Mutating a minibinder against a Giardia trafficking protein

The binder covers a mostly helical surface of its target, a trafficking protein particle complex subunit from Giardia intestinalis, where hydrophobic side chains lie between polar and charged ones. This 77-residue minibinder meets that surface with one helix and three strands.

Target sequence: MVGFNAEFFAVTYGAIVTSLLEELHDPGMVTKELDRMGFNIGQRCVDEYLANSSSICTKFHHTATGVLGGLKMFLGCASGTITGCEPECSAYTIFVENNPLEKYVKLPAQLDRLVYSQIVCGAIRGALSLIGYNVTVELIPAHNAMVHPLHLRVELQNEITESFAC

Starting binder: NVSVEFTSEYLKDAEDDAEDEDDKKYVYRVTITNTGGDKVITFVWIVEVTKKQRFVLDFLDMLKEELNDVMEELRNQ

In silico complex, binder last:
């Protein structure tokens, strides 16, 4: 059961966010550092993120199933949906329910600038950059406060034409 | 000073009847230690994971490494 692993992730992640908050004192700066940390990790884990894809990523829209698969693996989520992923699209949206990163967390109002799950956005951006896609990844605000959804939009800015040095 | 330590230790193969290698499980001890101010809090889990699920433990170790890098940068400013 993948949900068992999500508890470790949630506890460890919470401790890391707390450490950053105590050191930086600025929720916006913490968000920025979480994004950077995610980016570096995403580049190290590209095989796991995209290895579950059933197709070779020769076009941007092919990445969506790999990104969803990677999210399911990292977060232990059972299901998710992709919208807007048509041939030649420049952006798509992914929705995953029951984000375990936020399951045990209630943020006080003074932390409203903290994007708690920003590390996920960084990881997607880092993984896609390694396979040649420079993207933005933004969390879409949730309408239902009773559910902890992860709702994000991946938008292609440009393709990277040079390969990484080996 | 605040810090997070994460370790995982292989203990044994799980006692299961898995017919497929991908479903075979392994038992790990996972330890998370949070240090904040004068307090140290340690959590310990015994977990059974498949080979693929083992990746989550590696991810958490990478996350701890990235945190340490950030903290080191901040101390050098």
């Amino acid at each position: 059961m993948v949900g068992f692993n999500a508890e470790f992730f949630a506890v460890t992640y919470g401790a890391i966010v707390t450490s950053l908050l105590e050191e930086l004192h600025d929720p916006g700066m913490v968000t920025k550092e979480l994004d950077r940390m995610g980016f570096n990790i995403g580049q190290r884990c590209v095989d796991e993120y995209l290895a579950n894809s059933s197709s070779i990523c020769t076009k941007f829209h092919h990445t969506a199933t790999g990104v969803l698969g990677g999210l399911k693996m990292f977060l232990g989520c059972a299901s998710g949906t992709i919208t807007g992923c048509e041939p030649e699209c420049s952006a798509y949206t992914i929705f995953v329910e029951n984000n375990p990163l936020e399951k045990y967390v209630k943020l006080p109002a003074q932390l409203d600038r903290l994007v708690y799950s920003q590390i996920v956005c960084g990881a997607i951006r880092g993984a896609l950059s390694l396979i040649g896609y420079n993207v933005t990844v933004e969390l879409i605000p949730a309408h239902n406060a009773m559910v902890h959804p992860l709702h994000l939009r991946v938008e292609l800015q440009n393709e990277i034409t040079e390969s990484f040095a080996c | 000073n605040v810090s997070v330590e994460f370790t995982s230790e292989y203990l044994k193969d799980a006692e299961d009847d898995a017919e497929d290698e991908d479903d075979k499980k392994y038992v790990y001890r996972v330890t998370i230690t949070n240090t904040g101010g004068d307090k140290v809090i340690t959590f310990v889990w015994i977990v059974e994971v498949t080979k693929k699920q083992r990746f989550v433990l590696d991810f958490l170790d990478m996350l701890k490494e990235e945190l340490n890098d950030v903290m080191e940068e901040l101390r050098n400013q």

All the structures and binding outcomes here are computed, and none has been measured.

1. Problem: Do you think Q53V/V56Y/E66I pushes affinity up or down? Solution: Down, the prediction says, so we keep the starting design. There, binder Q53 and V56 only graze the target, while E66 rests against target M37, N40 and I41 and hydrogen-bonds to N40. Isoleucine cannot make that bond, but the candidate has no reliable pose, so the cause stays open.

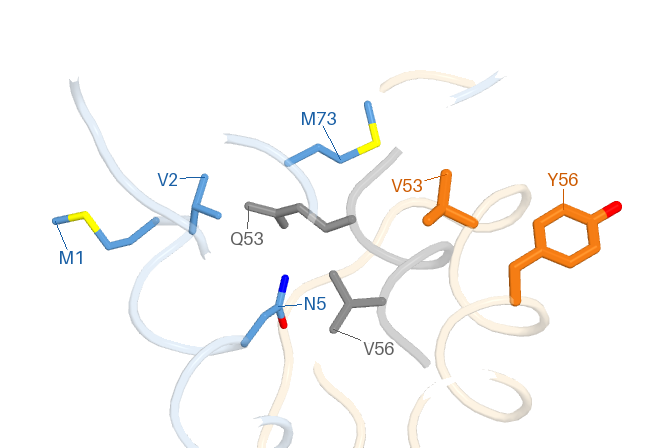
V56Y and Q53V overlaid on the earlier pose, with old side chains gray, new ones orange, and target M1, V2, N5 and M73 blue. Dashes in these pictures mark polar contacts in a single prediction; the discussion ignores those that don't recur across predictions.

2. Problem: Does V2R/I32T compromise binding relative to the start? Solution: No, predicted binding improves greatly, and both mutations carry forward. Binder V2 lay against target S19, whereas arginine reaches target E22 and forms a salt bridge. Binder T32 keeps isoleucine's contact with target T12 and adds a hydrogen bond. Either polar pairing could contribute.

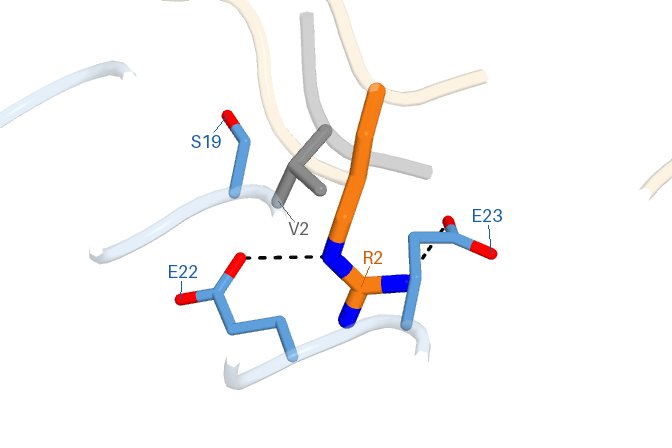
V2R with target S19, E22 and E23.

3. Problem: Would you keep L67F or drop it? Solution: Keep it, since modelled binding improves. Leucine on the binder helix touched target I16 and L20, and phenylalanine covers S19 as well. The broader ring probably fills this patch better, even though binder L63 and M71 give up some contacts.

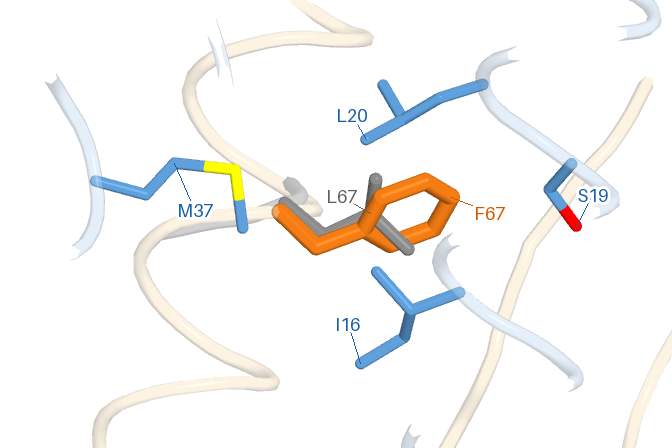
L67F with target I16, S19, L20 and M37.

4. Problem: The W45F/E48R/K52V candidate and the best design so far bind about equally. True or false? Solution: False, it is predicted to bind far worse and is set aside. Binder W45 leaned on target E7 and F8, binder E48 had no stable partner, and K52 brushed target M73. A smaller ring or altered charges might be responsible, but no dependable pose emerges to tell us.

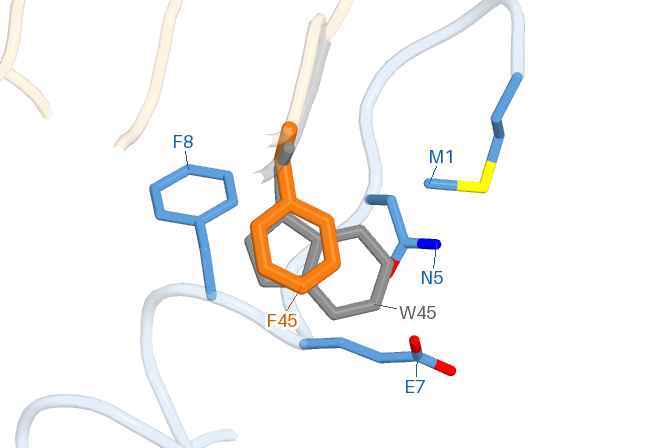
W45F overlaid on the earlier pose, with target M1, N5, E7 and F8.

5. Problem: Suppose we drop V49S/L74S. Would we miss a better binder? Solution: No, computed binding declines sharply, so it goes. Binder V49 had no lasting contact, while L74 sat against target L24. Serine may sacrifice that hydrophobic contact or weaken the third strand, though the candidate cannot be placed with confidence.

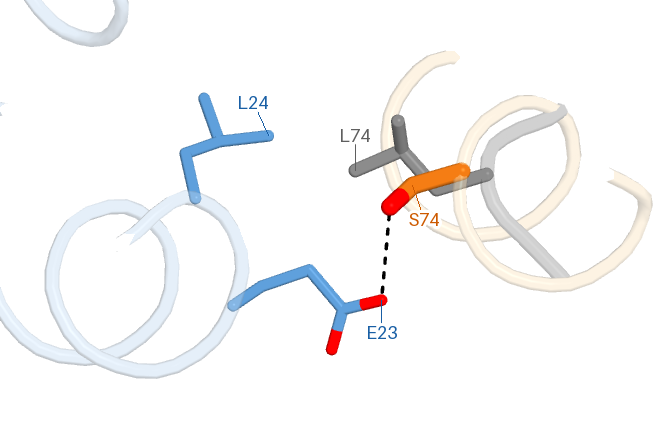
L74S with target E23 and L24.

6. Problem: Which way would you say L63A moves affinity? Solution: Neither way, by the prediction, and leucine stays. Binder L63 nestled against target Y13, I16 and I41, whereas alanine only skims I16, M37 and I41. Binder F59 gains a contact with target I119, which may offset the loss.

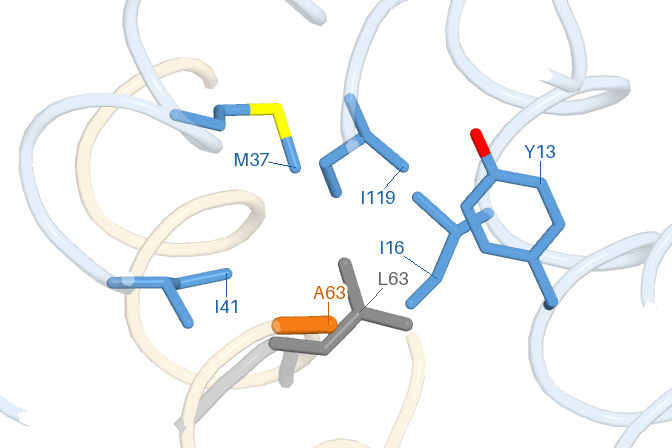
L63A with target Y13, I16, M37, I41 and I119.

7. Problem: Does F59M/F67Y compromise binding relative to the best design so far? Solution: Yes, predicted binding weakens, and neither mutation is kept. Binder F59 touched target F9, I41, F74 and L75, of which methionine retains only F74. Binder Y67 gains a hydrogen bond to target S19 but loses L20. Reduced hydrophobic packing at either position is a plausible cause.

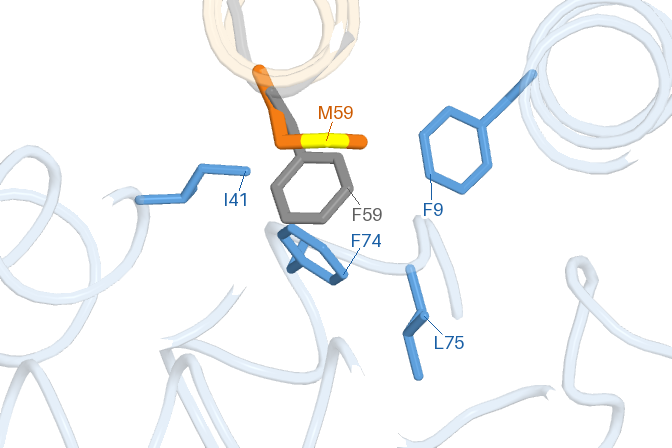
F59M with target F9, I41, F74 and L75.

8. Problem: Should G36K be kept or dropped? Solution: Either would do, as modelled binding hardly shifts, and we continue with glycine. Binder G36 had no regular partner, and lysine forms a salt bridge with target E22. Meanwhile binder R2 gains a hydrogen bond to target S19 but loses its packing against E22 and a salt bridge with E23, so the changes may cancel.

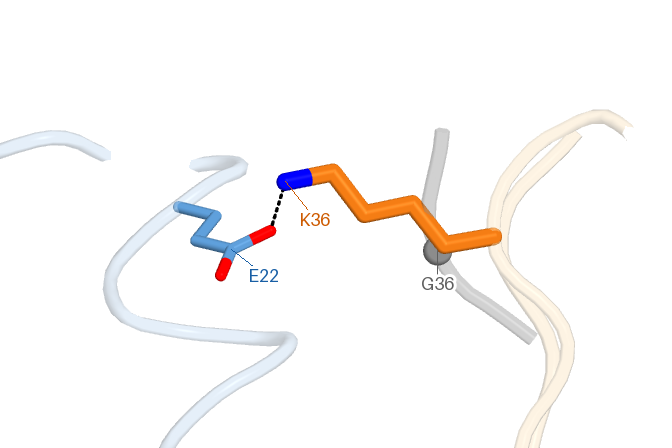
G36K with target E22.

9. Problem: True or false, E48F/K52F leaves binding about where it was? Solution: False, the prediction is far worse, and we discard it. Binder position 48 has no consistent contact before or after, and F52 settles against target M73, which lysine only grazed. Binder F6 and V56 lose target T12 and F9, respectively, but these contacts hardly explain so large a fall. Candidate 4 also changes binder E48 and K52, hinting that these charged residues matter in some other way.

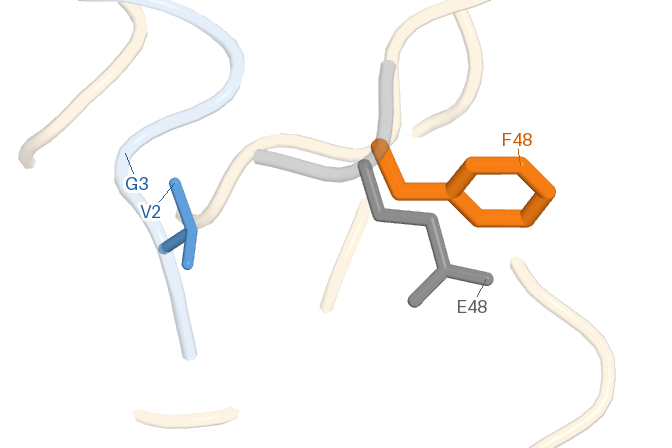
E48F with target V2 and G3.

10. Problem: If we pass over W45F/F55D/F67Y, do we lose a better binder? Solution: No, expected binding declines, so we leave it. Binder F45 preserves tryptophan's contacts with target E7 and F8, and binder Y67 keeps its packing while hydrogen-bonding to target S19. Binder F55 lay against target E48, M73 and F74. Aspartate still touches the latter two but brings a negative charge near target E48. Repulsion is a reasonable suspect, though it is not tested alone.

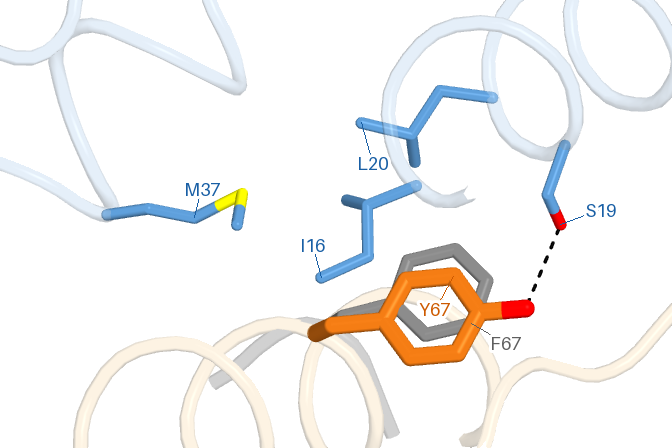
F67Y with target I16, S19, L20 and M37.

11. Problem: In your view, does V4M/G36K/K64V raise or lower affinity? Solution: It raises predicted affinity, and all three mutations carry forward. Binder M4 touches target A15 and I16 as valine did, binder K36 pairs with target E22, and binder V64 brushes target T12 and I16, where lysine brushed only I16. Since G36K alone changes little, the gain probably involves the longer side chain at 4 or the uncharged one at 64, both beside hydrophobic target I16.

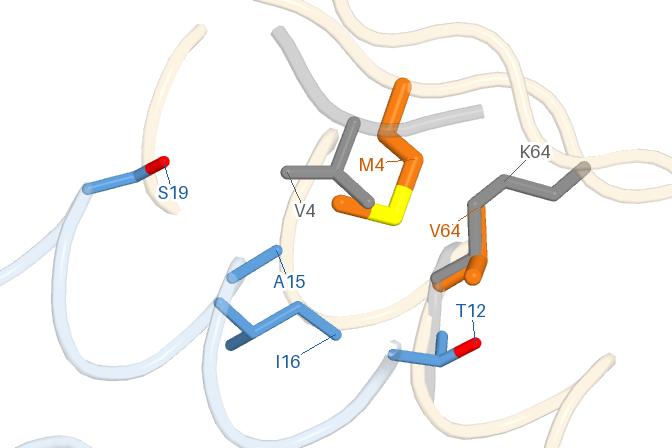
V4M and K64V with target T12, A15, I16 and S19.

12. Problem: Does V56Y/V64S cost the best design so far any binding? Solution: Yes, computed binding falls, so both valines stay. Binder V56 touched target F4, F9 and L75. Tyrosine adds M73 and F74, plus hydrogen bonds to the backbone of target M73 and G76. However, binder S64 loses valine's light contacts, and binder T32, W45 and F55 each lose packing. The bulky ring may shift the binder, or serine may weaken its helix.

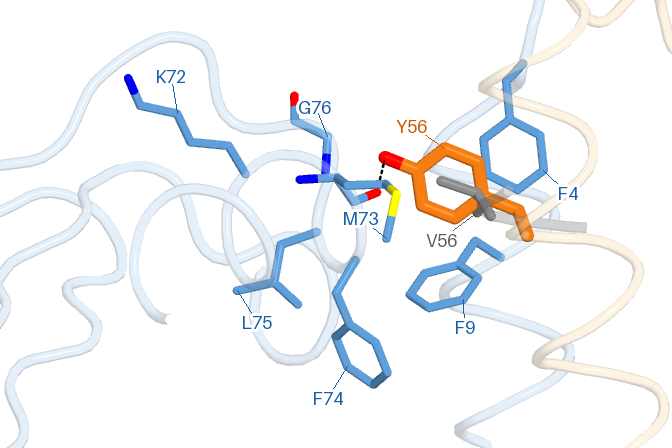
V56Y with target F4, F9, K72, M73, F74, L75 and G76.

13. Problem: Would you hold on to V49L/E73A or let it go? Solution: Let it go, because predicted binding suffers badly. Binder V49 had no stable contact, while E73 formed a salt bridge with target R36 despite the like charge of nearby target E33. Alanine cannot supply that bridge, although without a trustworthy pose this explanation is tentative.

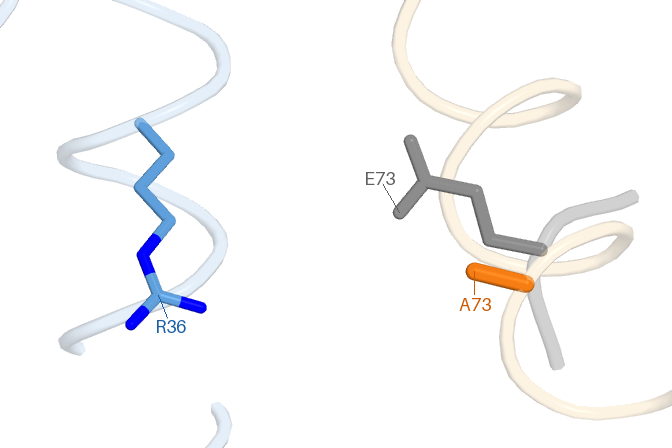
E73A with target R36.

14. Problem: The L63M candidate binds about as well as the best design so far. True or false? Solution: True, as modelled, and leucine remains. Methionine keeps target Y13 and exchanges I16 and I41 for F9 and I119. Together with the alanine result, this suggests that the position accepts nonpolar side chains of quite different sizes.

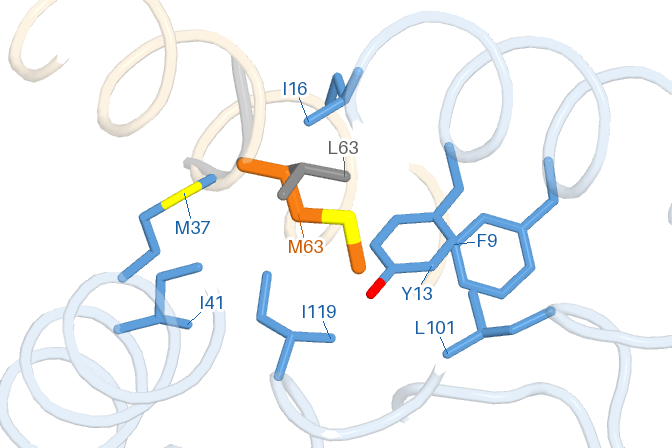
L63M with target F9, Y13, I16, M37, I41, L101 and I119.

15. Problem: Would leaving out T32L/V49L mean missing a better binder? Solution: Yes, it is predicted to bind better, so we keep both mutations. Binder L32 touches target T12 as threonine did, and binder L49 reaches target F8, where valine had no steady partner. Extra hydrophobic contact may explain the gain, though neither mutation is isolated. Because V49L is tolerated here, suspicion in candidate 13 falls more heavily on E73A.

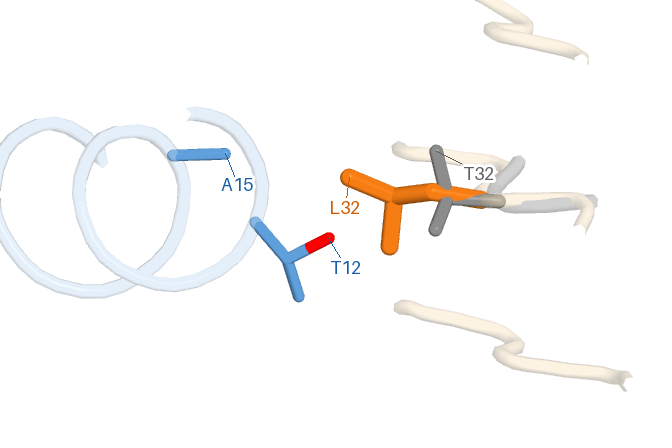
T32L with target T12 and A15.

Candidate 15 is the best design overall, with a confidently modelled interface and far better predicted binding than the start. It carries V2R/V4M/I32L/G36K/V49L/K64V/L67F.

Final binder: NRSMEFTSEYLKDAEDDAEDEDDKKYVYRVTLTNTKGDKVITFVWIVELTKKQRFVLDFLDMLVEEFNDVMEELRNQ

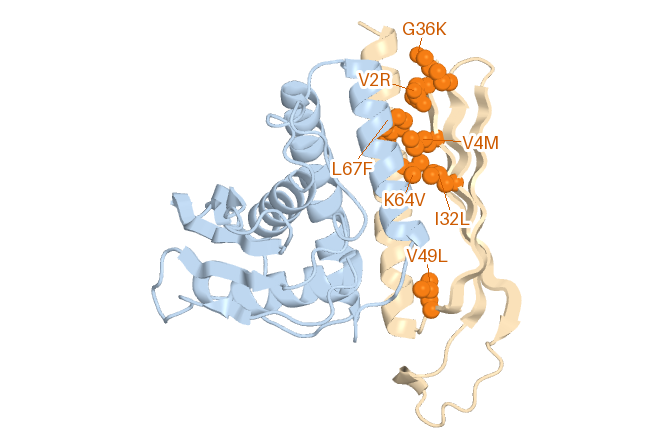
The final complex, with the target pale blue, the binder pale orange and side chains that differ from the start as orange spheres.

What, then, does this target want? The predictions favor a hydrophobic face on the binder helix, with F55 against target M73 and F74, F59 among target F9, I41, F74 and L75, and F67 over target I16, S19 and L20. Phenylalanine at 67 has the clearest support, since it helps as a lone mutation, while binder position 63 is forgiving. On the strands, binder W45, V47 and L49 gather around target F8, with binder M4 over target A15 and I16 and binder L32 on target T12.

Around that core, the predictions favor complementary polar groups. Binder R2 and K36 face the acidic patch of target E22 and E23, binder E65 and E73 pair with target R44 and R36, and binder E66 hydrogen-bonds to target N40.

The warnings all come from combined mutations, so they are less certain. The predictions disfavor candidates that strip the acid from binder 66 or 73, place one at 55, trade the ring at 59 for methionine, or replace binder E48 and K52 together. The same holds for serine at 49, 64 or 74, and for tyrosine at 56 or 67, even when it adds a hydrogen bond.